Target, a DUF7768 domain-containing protein from Thermoanaerobacteraceae: MSKFVYICHPYSANPSANKVKFYKIFRFIKNNFKEVVPFSPVHAFGEFYDDRKEEDRREVLKLCTDVLKRCDEVWVFGNWQSSEGCRLEVKTAENEGIKVRFFNDEEVGL

Starting antibody Fv: VH: QITLKESGPTLVKPTQTLTLTCTVSGFSLTSYRVHWIRQPPGKALEWLGVIAVDGSTAYNAAFMSRLTITKDNSKNQVVLTMNNMDPVDTATYYCARRQPGQTYFDYWGQGTLVTVSS VL: DIQMTQSPSSLSASVGDRVTITCKASQDIIIFVAWYQQKPGKAPKLLIYDDSFRHTGVPDRFSGSGYGTDFTFTISSLQPEDIATYFCQQSFFGVVTFGQGTKLEIK

Computed backbone of the complex, before any changes:
């Protein structure tokens, strides 16, 4: 049965460049792991909300944590500690007992 | 060097309008939100309001009828105007910055004490 | 508005003691609490953000924990220079609210 995996990588500090990184991370996962379903929150919600509006950002963060809680694992990429969204996602996974896996940039090609 | 500095009168009479200026250095008002926060002597911090990077504002409901926050990005200045001052408005007034997407204030001004009395 | 209820309001402890201050939010703020130290006549200084992350230069004896509505700030071994008032703060819902503060004194 496929594992549902939440992709955690910084986004809002540089949306255009980081969206490309989510795409590369998705391809890395599909190329290297069988029976994994990666979820990109940026690609799922990004077209519906303006991240620069505080109300939209708060709603998106709550939607993201709701999806994360239903994933089997959270996979973390990039300099996550510098990102509010990533700090939230890692802390939420820890609080819910969801496995967190960290990747370095070299193994992903970032 | 990131700094914020509050300036303006230190004594105001009841009913007068207070105008304070926060002058910032080491960062751009096009990248950071600036908040005004006050602290009455011996009391808790009270949030007054914010001016966002796009110039939009939000105010504490308890004060919103008396407050205006404006800015001039090219002068690195954020201005607080508070009408109809009363002795209970005696406090130290701070400006503080917040990056969009953050929920905390990493740099504060030193504060300026404003006394409201006859 | 969201309320931040902080306890205790004052605390007296000895050098070397473990000190714990709590803050309860009236609504779920997930992890978005910050903790500040304020010494007399000075502006607040950020210590902890997003529940448990130390601001640059903050000694590791300062820590935070919590999730949702219940948050704890800890000084693992109290030092003489830690005499101050400590505040929690949130701005997740757009309006900024502060706890009423905890005045920490040395016995």
């Amino acid at each position: 049965m496929s594992k549902f995996v939440y992709i955690c990588h910084p986004y809002s500090a540089n949306p255009s460049a980081n969206k490309v990184k989510f795409y590369k991370i998705f391809r890395f996962i599909k190329n290297n792991f069988k029976e994994v379903v990666p979820f990109s929150p940026v690609h799922a919600f990004g077209e519906f909300y303006d991240d620069r509006k505080e109300e939209d950002r708060r709603e998106v963060l709550k939607l993201c944590t709701d999806v994360l809680k239903r994933c089997d694992e959270v996979w973390v990429f990039g300099n996550w500690q510098s990102s509010e969204g990533c700090r939230l996602e890692v802390k939420t996974a820890e609080n819910e007992g969801i496995k967190v896996r960290f990747f370095n940039d070299e193994e992903v090609g970032l | 060097q990131i700094t914020l500095k509050e300036s303006g009168p230190t004594l105001v009479k009841p009913t007068q309008t207070l105008t304070l200026t926060c002058t910032v250095s080491g960062f751009s008002l096009t990248s950071y939100r600036v908040h005004w926060i006050r602290q009455p002597p011996g009391k808790a911090l009270e949030w007054l309001g914010v001016i966002a990077v796009d110039g939009s504002t939000a105010y504490n409901a308890a004060f919103m009828s008396r407050l205006t926050i404006t800015k001039d990005n090219s002068k690195n200045q954020v201005v607080l105007t508070m009408n109809n001052m009363d002795p209970v408005d005696t406090a130290t007034y701070y400006c503080a910055r917040r990056q969009p997407g953050q929920t905390y204030f990493d740099y504060w001004g030193q504060g300026t004490l404003v006394t409201v009395s006859s | 508005d969201i309320q931040m209820t902080q306890s205790p309001s004052s605390l007296s402890a000895s050098v070397g003691d473990r000190v714990t201050i709590t803050c309860k939010a009236s609504q779920d703020i997930i992890i978005f609490v910050a903790w500040y130290q304020q010494k007399p006549g000075k502006a607040p200084k950020l210590l902890i953000y997003d529940d448990s992350f130390r601001h640059t230069g903050v000694p590791d004896r300062f820590s935070g924990s919590g999730y949702g509505t219940d948050f704890t700030f800890t000084i693992s071994s109290l030092q003489p220079e830690d005499i101050a008032t400590y505040f929690c703060q949130q701005s997740f819902f757009g309006v900024v609210t502060f706890g009423q503060g905890t005045k920490l004194e040395i016995k």

Antibody residues carry the prefix H: (heavy) or L: (light) and are numbered sequentially along each chain; target residues have no prefix. The site was largely helical, with hydrophobic Leu61, Trp80 and Leu88 among charged Glu54, Arg58, Lys62, Glu84, Arg87 and Lys91. The light chain made most of the starting contacts, while H:Arg33 and H:Arg98 paired with Glu54.

All structures and outcomes here were predicted by a model, and none was measured. Each trial mutated the baseline, meaning the best design so far.

## Trial 1

H:p.Arg98Asp/L:p.Gly94Arg replaced a CDR-H3 arginine salt-bridged to Glu54 and a CDR-L3 glycine that grazed Arg58. The model judged the variant less likely to bind, and it was dropped. No reliable complex emerged, so repulsion between the new aspartate and Glu54 was only a possible cause.

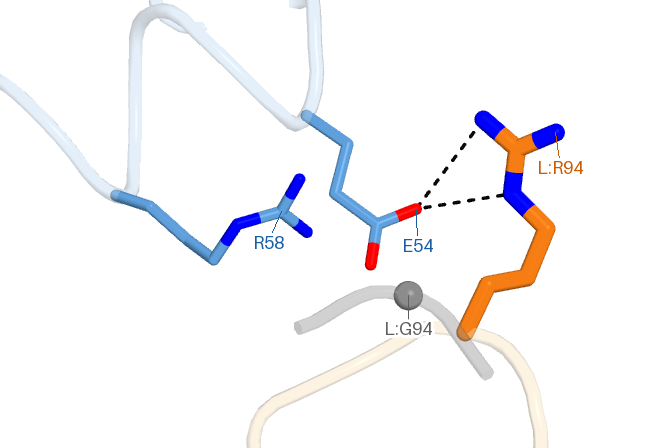
L:p.Gly94Arg near Glu54 and Arg58, with the old residue gray, the new one orange and target residues blue. The close-ups each come from a single predicted structure, whose polar contacts are dashed; the text follows the consensus of the predictions, so the two can differ.

## Trial 2

H:p.Arg98Ile/L:p.Phe53Ile changed the same arginine and a CDR-L2 ring lying against Trp80 and Arg87. Predicted binding became less likely, so the baseline stood. The model could not place this antibody with confidence; losing the salt bridge, the ring or both may have been responsible.

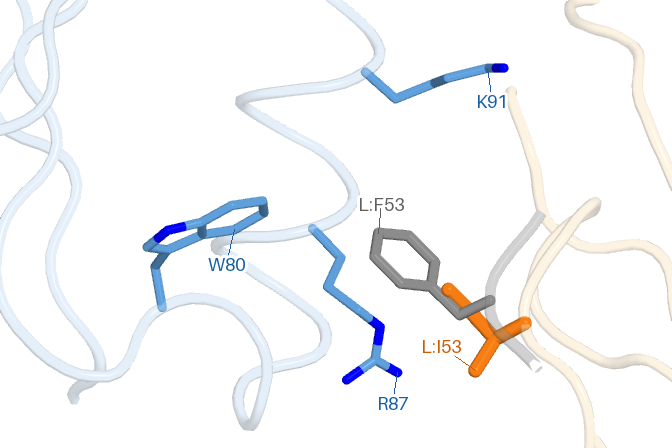
L:p.Phe53Ile with Trp80, Arg87 and Lys91.

## Trial 3

H:p.Gln102Glu/L:p.Ile30Leu altered a CDR-H3 glutamine that brushed Glu84 and a CDR-L1 isoleucine resting on Leu88. By the model, the result was far more likely to bind, and it became the baseline.

H:Glu102 formed a salt bridge with Arg87, despite sitting near the like-charged Glu84. L:Leu30 reached Lys62 as well as Leu88, while L:Ser91 lost a backbone hydrogen bond to Arg58. The new charge pair was a plausible source of the gain, but neither mutation was tested alone.

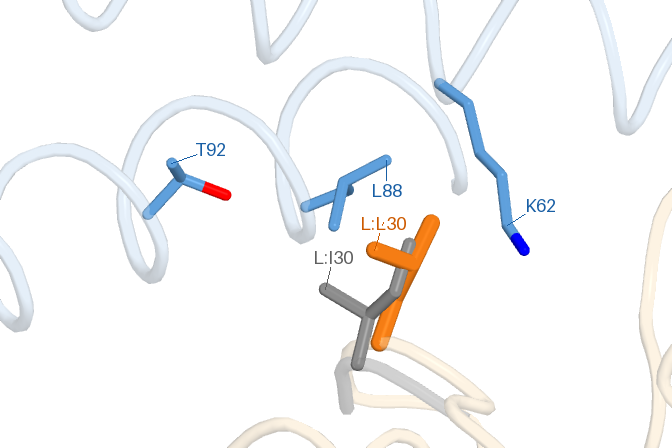
L:p.Ile30Leu with Lys62, Leu88 and Thr92.

## Trial 4

L:p.Phe32Tyr added a hydroxyl to a CDR-L1 ring nestled against Leu61, Glu84 and Leu88. This design was computed to be less likely to bind and was set aside. Tyrosine kept the same partners, so the contacts did not explain the loss. Perhaps the hydroxyl was costly to bury beside leucines.

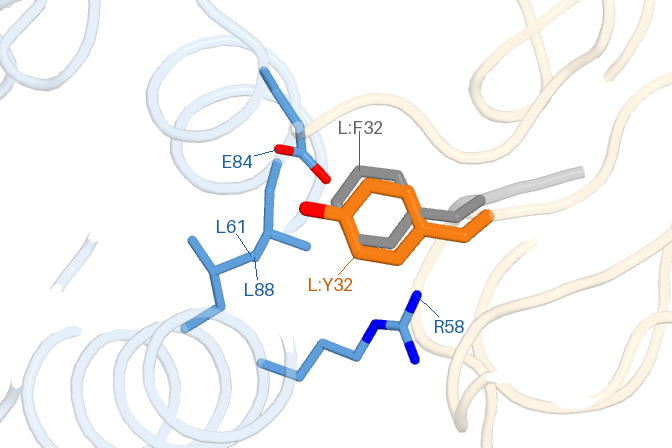
L:p.Phe32Tyr among Arg58, Leu61, Glu84 and Leu88.

## Trial 5

H:p.Gly101Phe put a side chain on a CDR-H3 glycine whose backbone hydrogen-bonded to Arg57. The model found binding more likely, and the mutation was kept. In place of that bond, the ring lay against Ser12, Asp51 and Arg57. Covering more surface, including target loops, probably outweighed the lost bond.

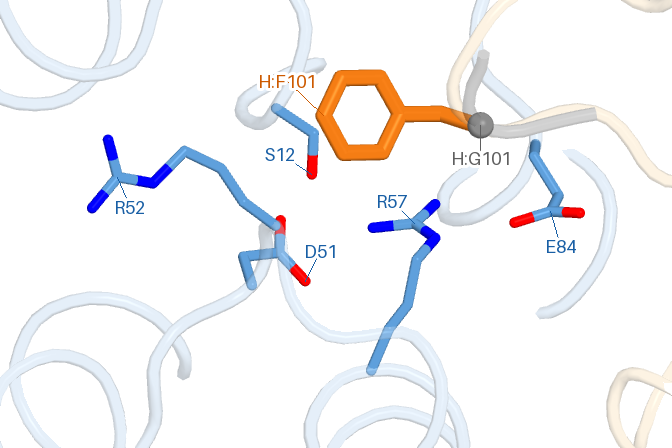
H:p.Gly101Phe with Ser12, Asp51, Arg52 and Arg57.

## Trial 6

H:p.Arg98Ile/H:p.Phe101Gly exchanged the arginine paired with Glu54 and removed the ring covering Ser12, Asp51 and Arg57. The variant was less likely to bind in the prediction, leaving the baseline unchanged. H:Ile98 found no stable partner, and H:Gly101 only skimmed Glu84. Undoing the previous gain could alone have explained the decline, so the salt bridge's share remained unclear.

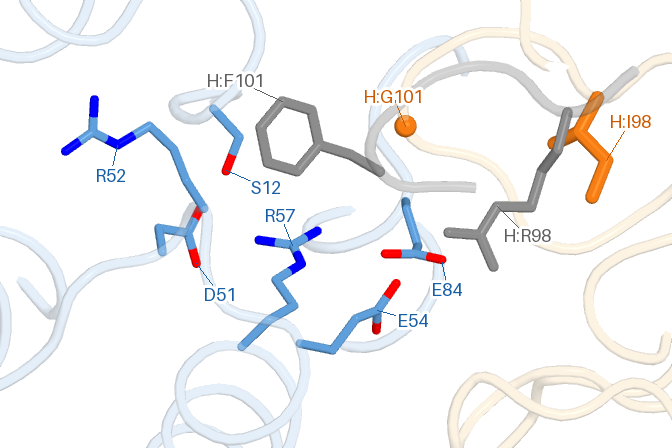
H:p.Arg98Ile/H:p.Phe101Gly with Ser12, Asp51, Glu54 and Arg57.

## Trial 7

H:p.Glu102Tyr/L:p.Phe32Leu replaced the glutamate bridging to Arg87 and the ring touching Leu61, Glu84 and Leu88. Modelled binding became far less likely, and both mutations were discarded.

H:Tyr102 met Glu84 and hydrogen-bonded to the Ser82 backbone, but the salt bridge was gone. L:Leu32 touched Arg58 and Glu84 and neither leucine, while L:Ser52 and L:Phe53 lost hold of Lys91. The new contacts apparently could not repay the lost charge pairing and hydrophobic packing.

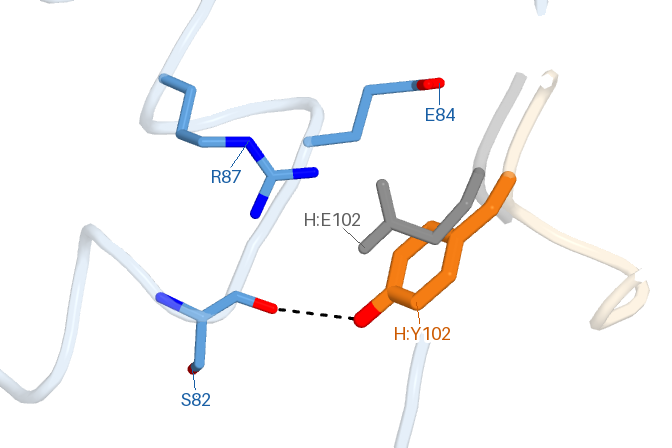
H:p.Glu102Tyr with Ser82, Glu84 and Arg87.

## Trial 8

H:p.Phe101Asp/L:p.Ile29Val changed the ring over Ser12, Asp51 and Arg57, plus a CDR-L1 residue without persistent target contact. The model rated the pair less likely to bind than the baseline, which stayed. H:Asp101 made only glancing contact with Ser12, Arg57 and Glu84, and L:Val29 remained unengaged. Lost ring packing seemed the likelier cause; an acid near Arg57 did not guarantee a salt bridge.

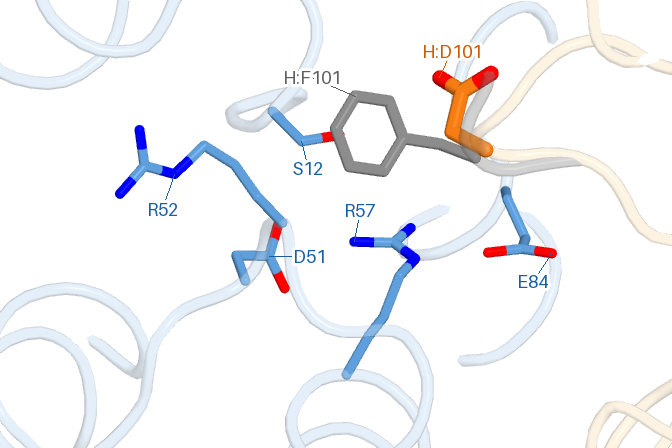
H:p.Phe101Asp with Ser12, Asp51, Arg57 and Glu84.

## Trial 9

In L:p.Ile31Asp/L:p.Phe93Gln, the original CDR-L1 isoleucine lay against Arg87, Leu88 and Lys91, and the CDR-L3 phenylalanine held Arg58 through packing and a backbone hydrogen bond. The mutant was far less likely to bind, by the model, and was not retained. Its placement was too uncertain to read contacts from. Making two hydrophobic side chains polar may have removed important packing.

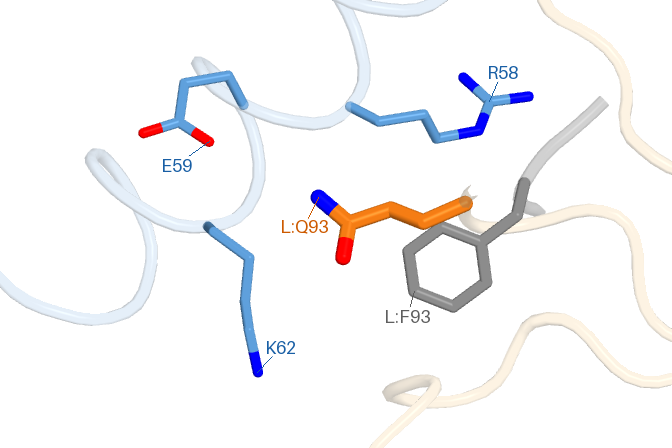
L:p.Phe93Gln with Arg58, Glu59 and Lys62.

## Trial 10

L:p.Phe53Arg introduced a positive charge where the ring now touched Trp80, Arg87 and Lys91. On its own, it made predicted binding far less likely, and the baseline held.

L:Arg53 kept only Arg87, bringing like charges together. That target residue lost its salt bridge with H:Glu102 and its packing with framework L:Tyr49. Repulsion and the missing ring probably unsettled this patch, outweighing new contacts such as a salt bridge from L:Asp28 to Lys62.

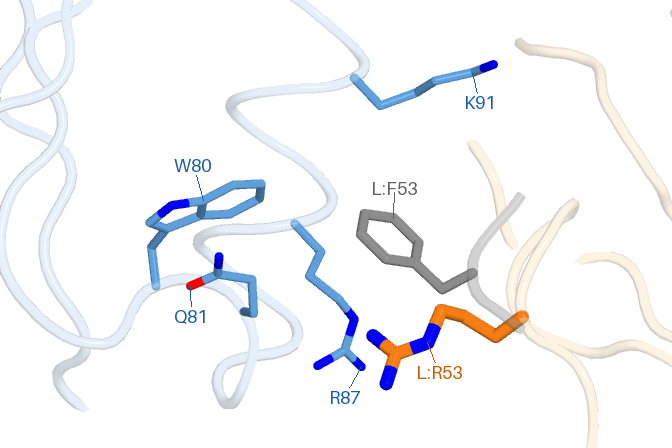
L:p.Phe53Arg with Trp80, Gln81, Arg87 and Lys91.

## Trial 11

H:p.Phe101Asp/L:p.Leu30Ile swapped the ring on Ser12, Asp51 and Arg57 for an acid and restored the starting residue beside Leu88. The combination came out far less likely to bind in the model and was rejected.

H:Asp101 again scarcely reached the target, while L:Ile30 touched Lys62 and Leu88. Elsewhere, Arg58 ended up near the like-charged H:Arg98 and lost its packing with L:Phe93. The steeper fall than in trial 8 suggested a preference for L:Leu30, though the contacts at that position did not explain it.

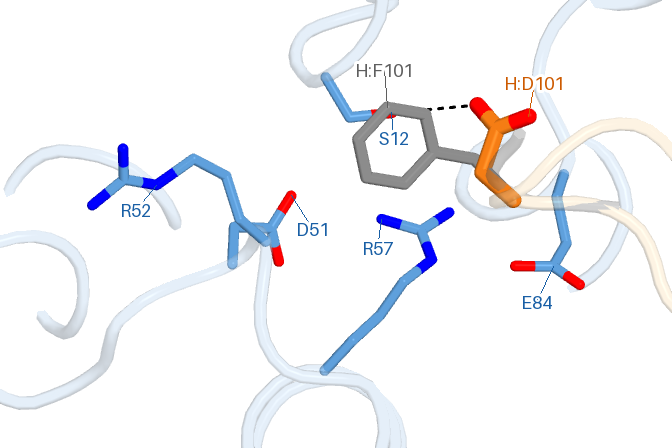
H:p.Phe101Asp beside Ser12, Asp51, Arg52 and Arg57.

## Trial 12

L:p.Phe92Val/L:p.Gly94Phe moved bulk along CDR-L3, from a ring against Arg58 and Lys62 to a glycine that grazed Glu54 and Arg58. Binding was computed to be less likely, so neither mutation went forward. L:Val92 kept the packing and backbone hydrogen bond to Arg58 but missed Lys62. L:Phe94 met Glu54 and L:Asp28 paired with Lys62, perhaps too little to offset the smaller side chain at L:92.

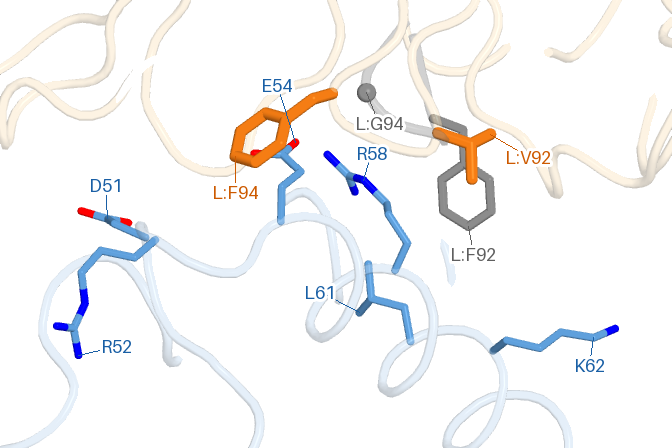
L:p.Phe92Val/L:p.Gly94Phe with Glu54, Arg58, Leu61 and Lys62.

## Trial 13

H:p.Ala52Tyr/L:p.Val96Thr changed residues in CDR-H2 and CDR-L3, neither in lasting contact with the target. According to the model, this design was more likely to bind, and it became the baseline. H:Tyr52 leaned on Glu54 and hydrogen-bonded to it, whereas L:Thr96 gained no partner. Tyrosine's hydroxyl suits a carboxylate, but the pairing left each mutation's contribution unresolved.

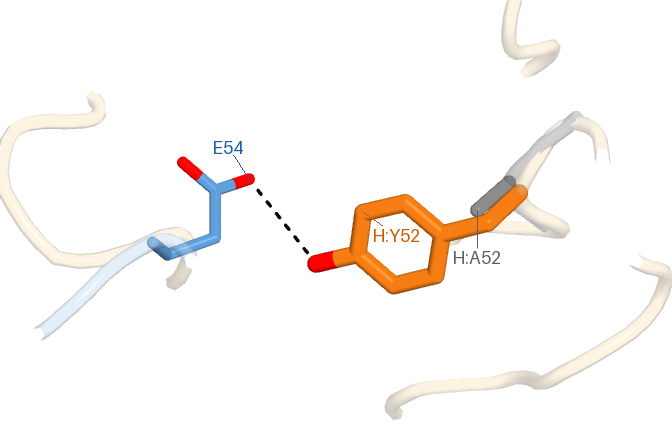
H:p.Ala52Tyr with Glu54.

## Trial 14

L:p.Leu30Val/L:p.Ser52Tyr shortened the leucine on Lys62 and Leu88 and enlarged a CDR-L2 serine hydrogen-bonded to Lys91. The model put the variant far below the baseline in likelihood of binding, and it was dropped.

L:Val30 retained only Leu88. L:Tyr52 lay against Lys91 and bonded to the Arg87 backbone. Other contacts formed nearby, but L:Phe32 lost Leu61 and L:Phe92 lost Lys62, suggesting that the light chain had shifted to a poorer fit.

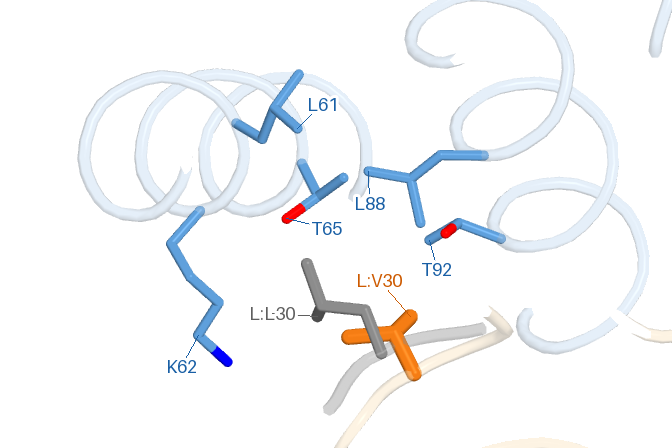
L:p.Leu30Val with Leu61, Lys62, Thr65 and Leu88.

## Trial 15

H:p.Glu102Pro/L:p.Leu30Val replaced the glutamate paired with Arg87 and again shortened the leucine on Lys62 and Leu88. Predicted binding was far less likely, and the baseline remained. No dependable arrangement of the complex was found. Proline removed the charge and may have distorted CDR-H3, though valine could also have contributed.

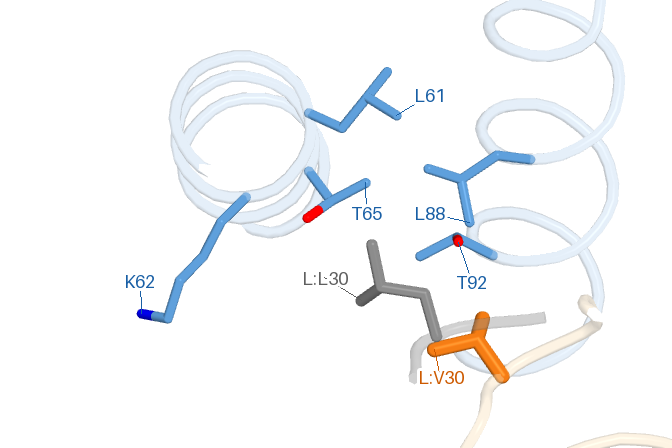
L:p.Leu30Val near Lys62, Leu88 and Thr92.

## The resulting design

The best design came from trial 13 and carried H:p.Ala52Tyr/H:p.Gly101Phe/H:p.Gln102Glu/L:p.Ile30Leu/L:p.Val96Thr. By the model, it was far more likely to bind than the starting antibody, with a confidently predicted interface.

Its sequence: VH: QITLKESGPTLVKPTQTLTLTCTVSGFSLTSYRVHWIRQPPGKALEWLGVIYVDGSTAYNAAFMSRLTITKDNSKNQVVLTMNNMDPVDTATYYCARRQPFETYFDYWGQGTLVTVSS VL: DIQMTQSPSSLSASVGDRVTITCKASQDILIFVAWYQQKPGKAPKLLIYDDSFRHTGVPDRFSGSGYGTDFTFTISSLQPEDIATYFCQQSFFGVTTFGQGTKLEIK

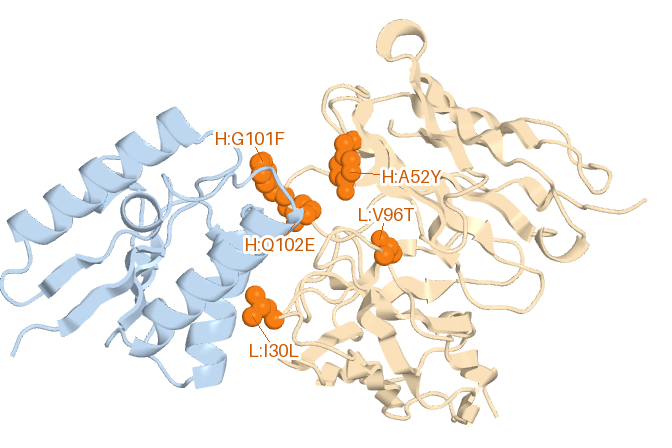
The whole final complex, with the target pale blue, the antibody pale orange and the mutated side chains as orange spheres.

## What this target wants

The predictions favored a hydrophobic light-chain center over Leu61 and Leu88, made of L:Leu30, L:Ile31 and L:Phe32. Aromatic rings flanked it: L:Phe53 on Trp80, Arg87 and Lys91, L:Phe92 and L:Phe93 on Arg58, and H:Phe101 on Ser12, Asp51, Arg52 and Arg57. Around these, the preferred design matched charges, with H:Glu102 and L:Asp50 facing Arg87 and L:Asp51 facing Lys91. Glu54 was held by H:Arg33, H:Arg98 and the hydrogen-bonding H:Tyr52.

Single mutations gave the clearest advice: the model preferred phenylalanine to glycine at H:101, to tyrosine at L:32 and especially to arginine at L:53. Paired mutations argued more tentatively against acids at H:101 or L:31, beta-branched residues at L:30, a smaller side chain at L:92, and giving up the charges of H:Arg98 or H:Glu102.